The starting design is a 70-residue minibinder that lays two helices and their connecting loop across the strands of a putative structural protein from a viral metagenome.

Starting design: SKEEDEQIARKAMDAVKFLQQQKKSGFPKFILKAEVEAKLEYYERAAKKIDNELLKEAVEKLKELLKELQ

Target: MAGGNLIQVQVIEDGDRNTVIKWLLIGDNKAGDETDTIVFDASEYKTASLDNKLYKIQFMTDGVSAILNWHADTNIPLFSLPGNQAGSMSFYDFMGIVNNTGSGKTGDILITTNNLNDGDSIVLILYVKERSVPLHR

Predicted structure:
């Protein structure tokens, strides 16, 4: 199949304990919704971690809504992106939204869109803390 | 089709209105700029294929908005 939705990823920061990425989606080629599409691939960053947490999100949705999930054998919803909305939310007050998934957890964040049509778009800035390996347990 | 072309044009203009409102309300430039660039990437290509005055207007407004965000 020639093309799908347009997806672009920009790494803003890839540090020892945190990663900040920009993720862009544009509906195209009549491809329709994304289902369980990786927006944050833990394996691509300097420290892969199964115990990531999201401590800040910035987003803009136009024409489409979506749900973010932590990826495992059974995904767990992380955040709901309402359609036609812009938001900037920090989760510092409760130390971030932790990955509370079980068996098969990957540390990845997935997106599933609802009613994505050509020209609709989502921009996400995800602020993920990856756990350092402590010298003590 | 002509109906499909008009729908695309209306969506483009609705996107312009949404983005202008977010800029007016002070939403962070970095994110807003990314969304405007995304809309331009799609709608500029559409405007090359579709001869529609409303779509051309929407593309010009997106370009103007991007310039204001630089």
């Amino acid at each position: 199949m020639a093309g799908g939705n347009l997806i672009q990823v920009q790494v803003i920061e890839d540090g020892d304990r945190n990663t900040v990425i920009k993720w862009l989606l544009i509906g195209d080629n009549k491809a329709g919704d994304e289902t369980d599409t990786i927006v944050f691939d833990a394996s691509e960053y300097k420290t892969a971690s199964l115990d990531n947490k999201l401590y800040k999100i910035q987003f803009m949705t136009d024409g489409v809504s979506a749900i973010l999930n932590w990826h495992a054998d059974t995904n767990i919803p992380l955040f709901s992106l309402p359609g036609n909305q812009a938001g900037s939310m920090s989760f510092y007050d409760f130390m971030g939204i932790v990955n509370n998934t079980g068996s098969g957890k990957t540390g990845d964040i997935l997106i599933t869109t609802n009613n994505l049509n050509d020209g609709d778009s989502i921009v996400l800035i995800l602020y993920v803390k990856e756990r350092s390996v402590p010298l003590h347990r | 089709s002509k109906e499909e072309d008009e729908q695309i044009a209306r969506k483009a203009m609705d996107a312009v209105k949404f983005l202008q409102q977010q800029k007016k309300s002070g939403f962070p430039k970095f994110i807003l700029k990314a969304e405007v660039e995304a809309k331009l990437e799609y709608y500029e290509r559409a405007a090359k294929k579709i001869d529609n005055e409303l779509l051309k207007e929407a593309v010009e407004k997106l370009k103007e908005l991007l310039k204001e965000l630089q």

From the first helix, binder K11 pairs with target D120, while F18 lies against target M60, T61 and D62. Binder Q22, F27, L32 and E35 also gather around target M60. Along the second helix, binder A38 meets target L24 and I26, K39 pairs with target D62, and Y42 and R45 reach target D28. All structures and changes in binding described here are computed rather than measured.

## Position 38

Were the binder to carry A38L, how would it fare? Likely better than the starting design. Like alanine, leucine touches target L24 and I26, but its larger side chain probably covers this hydrophobic patch more fully. This variant becomes the parent sequence, on which further replacements are made.

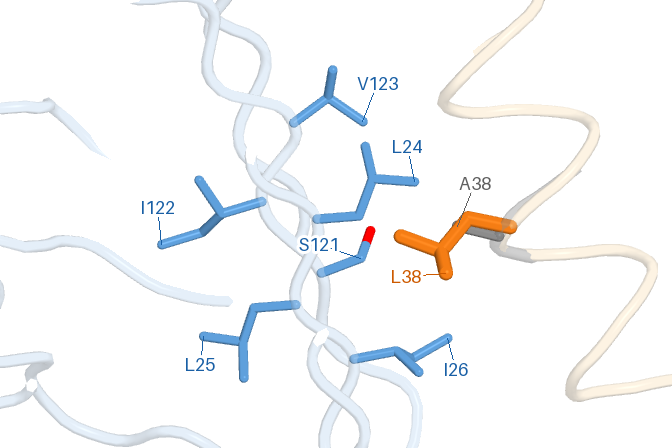
A38L near target L24 and I26, with the old side chain gray, the new one orange and target residues blue. These views use one predicted model apiece and draw its polar contacts as dashes; the description keeps to bonds found in a majority of the models.

## Positions 34 and 42

Does A34G+Y42N make a better or a worse binder? A far worse one, by prediction. In the parent sequence, which stays, A34 touches target V123 and Y42 covers target I26, D28, D118 and G119. The variant cannot be placed reliably on the target. Both replacements remove packing surface, and glycine may loosen the helix, but their effects cannot be separated.

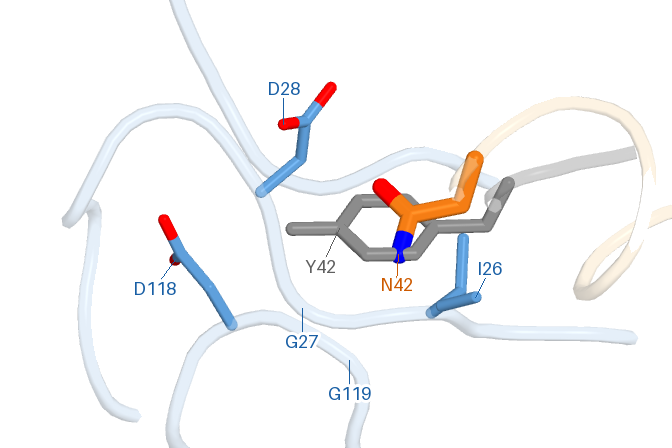
Y42N near target I26, D28, D118 and G119.

## Positions 35 and 38

Does E35Y+L38M help, hurt or do neither? It is predicted to hurt greatly and is dropped. Tyrosine removes a negative charge near target D62 and adds hydrogen bonds to the target backbone, while methionine keeps leucine's partners and adds target S121. However, binder F18 loses target T61 and D62, and binder A34 loses target V123, suggesting that the pair disturbs neighbouring packing.

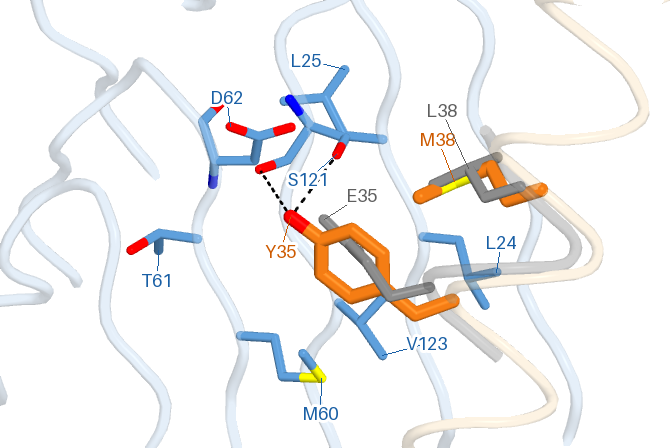
E35Y+L38M near target L24, M60, D62 and S121.

## Positions 30 and 42

Will F30Y+Y42L let the binder engage more strongly? No, weaker binding is expected, so the parent sequence stands. Y30 keeps target I125 and adds a hydrogen bond to target Q58. L42 retains target I26 and D28 but misses D118 and G119, a loss that may outweigh the new bond.

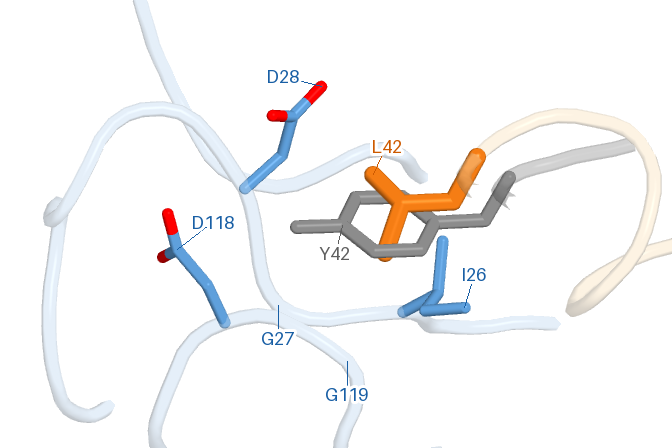
Y42L near target I26, D28, D118 and G119.

## Positions 11 and 41

Is binding gained or reduced with K11I+E41R? Predicted binding is sharply reduced, and neither replacement is kept. Isoleucine gives up lysine's salt bridge to target D120 and its hydrogen bond to the target D118 backbone. R41 bonds to target Q8 just as glutamate does, so the lost lysine is the likelier cause, though it is not tested alone.

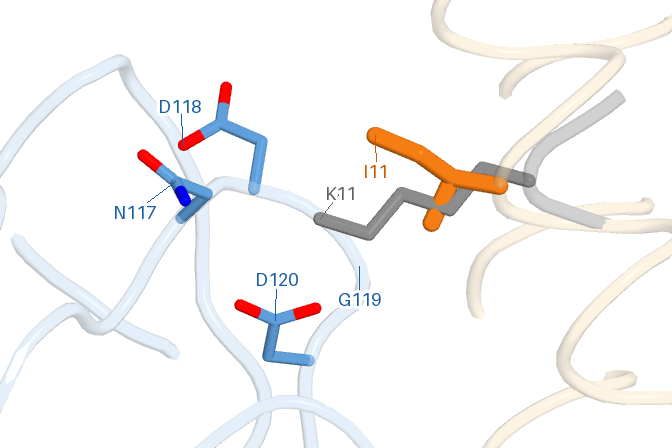
K11I near target D118, G119 and D120.

## Positions 38 and 45

How would a binder carrying L38S+R45E fare? Likely far worse than the parent sequence, which is retained. Small, polar serine keeps target L24 but loses I26. Glutamate forfeits arginine's salt bridge to target D28 and finds no stable partner. Poorer packing and lost charge pairing could both contribute.

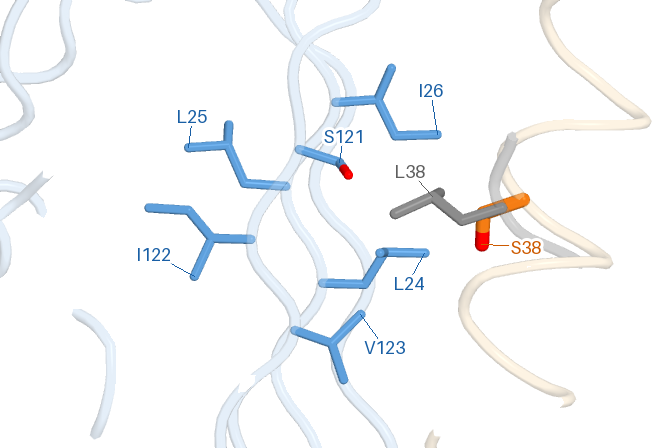
L38S near target L24 and I26.

## Position 18

Would you expect a better or a worse binder from F18Y? The prediction is a better one. The ring still rests against target M60, T61, D62 and N84, and the residue now hydrogen-bonds to the backbone of target T61 and Q85. The added hydroxyl appears to anchor a ring that already fits. Y18 joins the parent sequence.

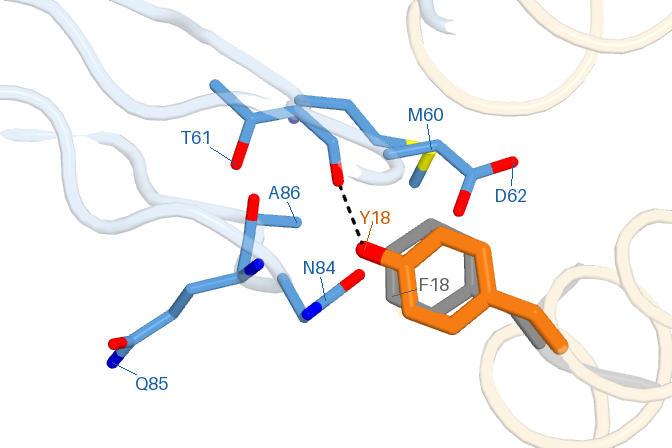
F18Y near target M60, T61, N84 and Q85.

## Positions 31 and 34

Is I31V+A34S helpful, harmful or neutral? It is computed to help, and both replacements carry forward. Where isoleucine touches target Q58, valine also meets F59 and V123. Serine preserves alanine's contact with target V123 and adds a hydrogen bond to target K22. A closer fit, the new bond or both may be responsible.

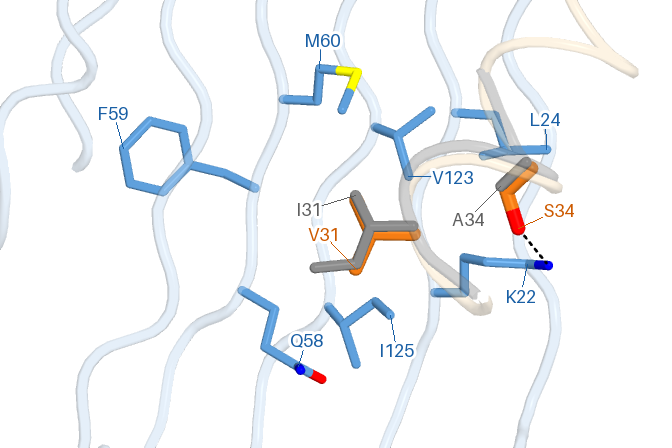
I31V+A34S near target K22, Q58, F59 and V123.

## Position 15

Will A15Y strengthen the hold on the target? No, the modelled hold weakens, and alanine stays. Tyrosine presses against target D62, which alanine only grazes. Yet binder K11 loses its contacts with target D118 and G119, and binder Y18 loses target M60. The bulky ring may nudge the first helix out of position.

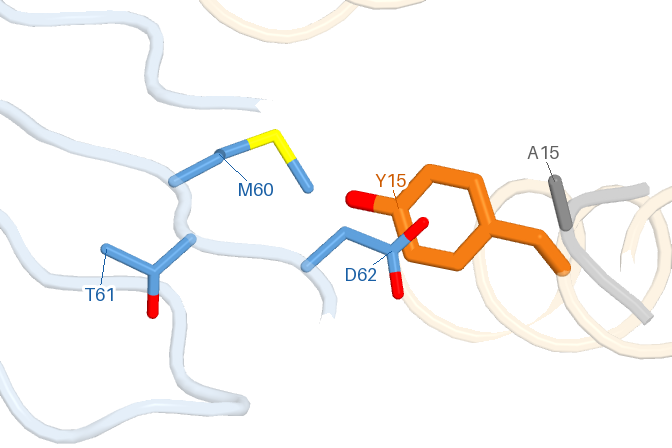
A15Y near target M60, T61 and D62.

## Positions 18 and 38

Does binding rise or fall with Y18F+L38Y? It is predicted to fall steeply, so the pair is discarded. Phenylalanine surrenders the hydrogen bonds to target T61 and Q85, undoing an earlier gain. Y38 keeps target L24 and I26 and bonds to target Q8, while binder E41 loses its own bond to Q8 and binder S34 loses target V123. Crowding by Y38 may add to the cost.

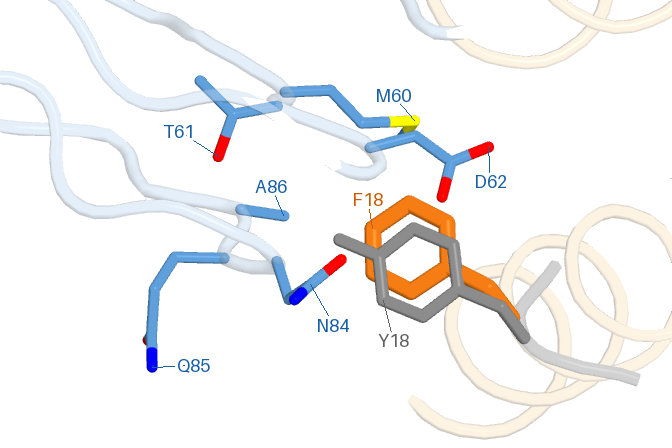
Y18F near target M60, T61, N84 and Q85.

## Positions 15 and 28

With A15S+P28D, how would the binder compare with the parent sequence? Likely better, and both replacements are adopted. Serine turns alanine's glancing contact with target D62 into a hydrogen bond with little added bulk. In the binder's loop, where proline has no lasting target contact, aspartate bonds to target Q58. Either new bond could account for the gain.

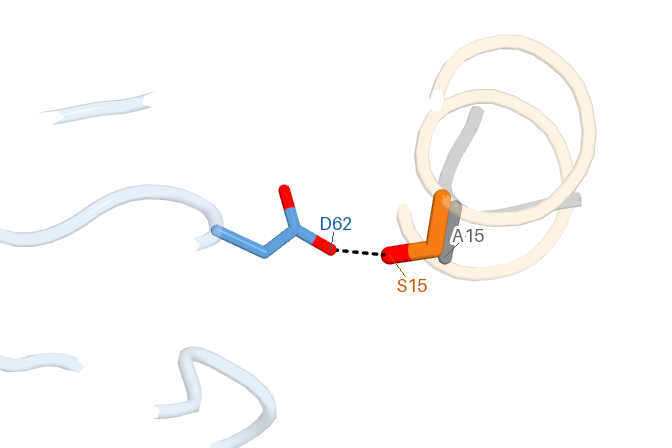
A15S beside target D62.

## Positions 41 and 45

Does E41K+R45K give a better or a worse binder? Neither; predicted binding stays comparable, and the parent sequence is unchanged. K41 loses glutamate's hydrogen bond to target Q8. K45 forms a salt bridge with target D28, which arginine by now only brushes. The loss and gain may cancel, or both may matter little.

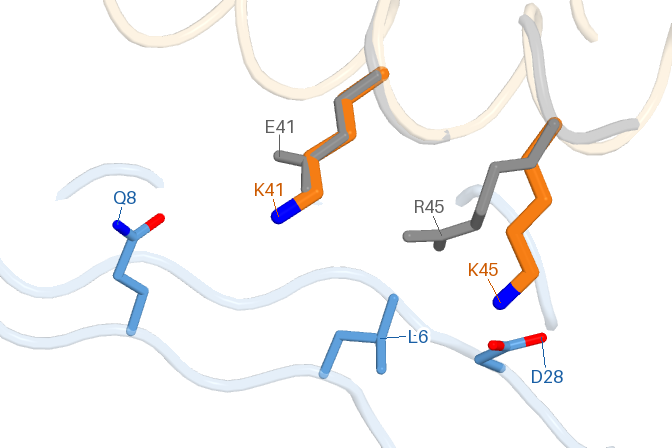
E41K+R45K near target L6, Q8 and D28.

## Position 42

How would you rate Y42F? It is neutral in the prediction and is not taken up. Phenylalanine keeps tyrosine's contacts with target I26, D28 and G119 and also touches D118. The hydroxyl therefore seems dispensable here, unlike the one on binder Y18.

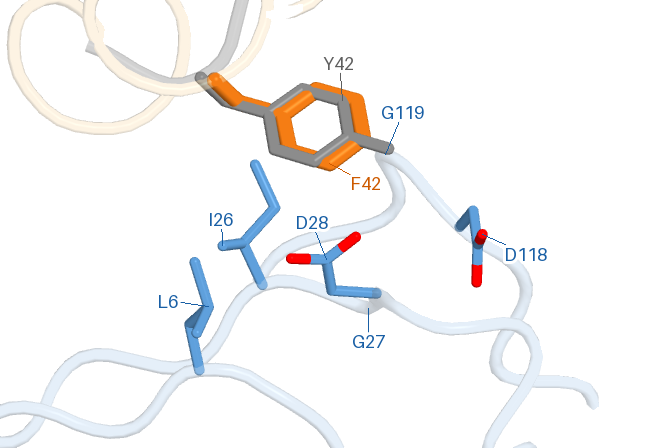
Y42F near target I26, D28, D118 and G119.

## Positions 30 and 31

Will F30Y+V31Y make the binder engage more strongly? No, it is expected to engage far less strongly and is set aside. Both positions keep their packing partners, while Y30 adds a hydrogen bond to target K22 and Y31 one to target Q58. But binder D28 loses its bond to Q58, and binder F27 loses target G87. The added bulk may displace the binder's loop.

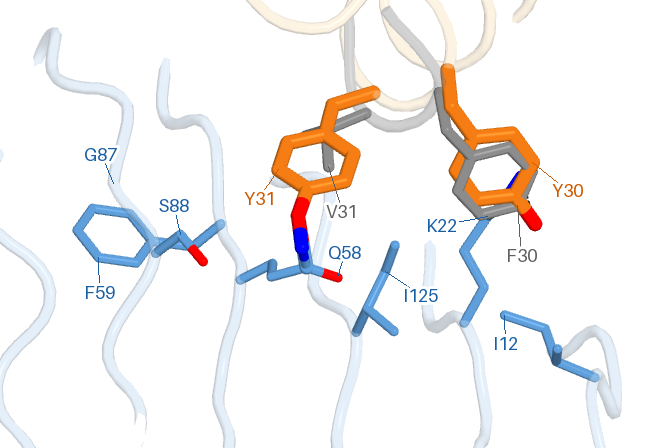
F30Y+V31Y near target I12, K22, Q58 and I125.

## Positions 41 and 42

Is binding gained or lost with E41Y+Y42K? Neither; computed binding is about the same, and the parent sequence remains. Y41 trades the hydrogen bond to target Q8 for contact with target L6. K42 still lies along target I26 and G119, bonds to the G27 backbone and forms salt bridges with target D28 and D118. Pairing with these acidic loops may make up for the missing ring.

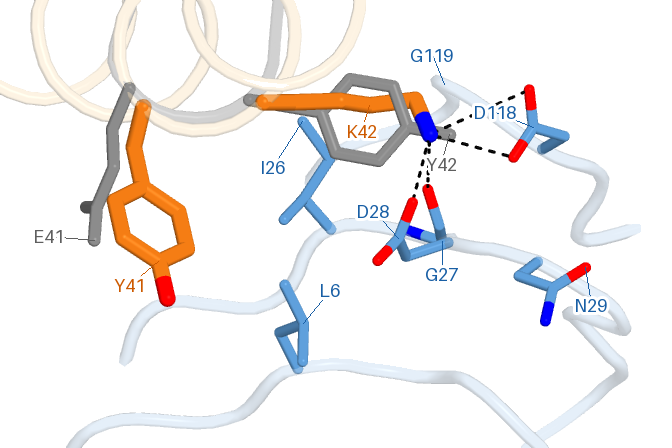
E41Y+Y42K near target L6, I26, D28 and D118.

## Position 34

Were the binder to carry S34A, how would it do? Likely on par with the parent sequence, so serine stays. Alanine keeps target V123 but loses the hydrogen bond to target K22. That bond seems to add little, hinting that valine drives the earlier gain from I31V+A34S, although the surrounding sequence now differs.

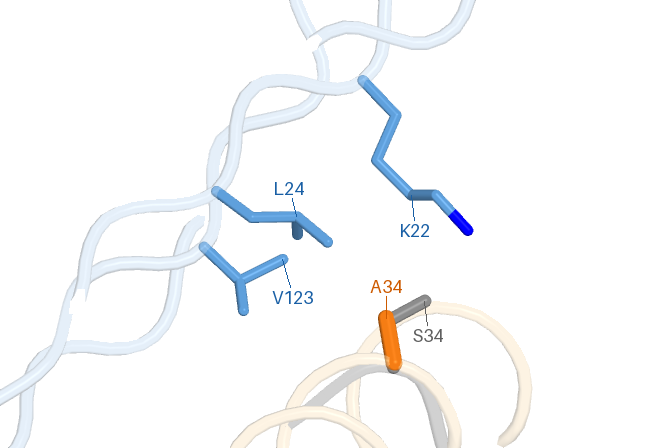
S34A near target K22, L24 and V123.

## What the target favors

The best design carries A15S+F18Y+P28D+I31V+A34S+A38L. It is predicted to bind far better than the starting design, and its interface is modelled with confidence.

Final design: SKEEDEQIARKAMDSVKYLQQQKKSGFDKFVLKSEVELKLEYYERAAKKIDNELLKEAVEKLKELLKELQ

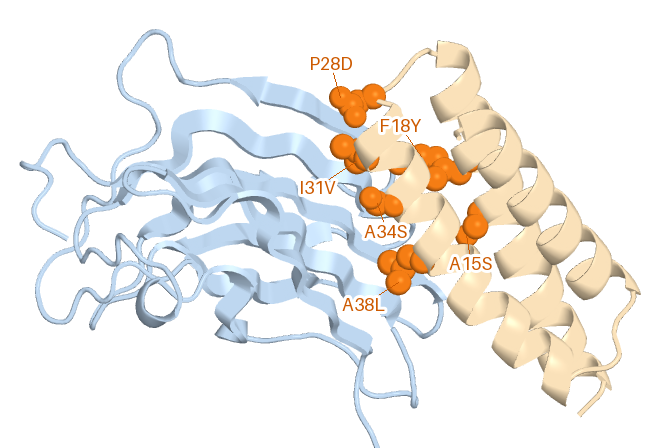
The whole final complex, with the target pale blue, the binder pale orange and side chains that differ from the start as orange spheres.

The predictions favor leucine at binder position 38, against target I26, and tyrosine at 18, packing by target M60 while bonding to the nearby backbone. Each helps as a single replacement. Serine at 15, aspartate at 28 and compact valine at 31 are favored too, with evidence only from pairs.

The modelled interface also retains binder K11 and K39 opposite target D120 and D62, binder Q22, F27, L32 and E35 around target M60, and binder F30 on target I12 and I125. Binder position 34 accepts alanine or serine. Position 42 seems to need enough reach to span target I26 and G119, as tyrosine, phenylalanine or, alongside E41Y, lysine can.

The predictions disfavor tyrosine at binder position 15. They also disfavor the paired variants that put tyrosine at 30, 31, 35 or 38, remove K11, or place serine at 38 or a short side chain at 42. New hydrogen bonds appear most useful when they leave the main neighbouring contacts in place.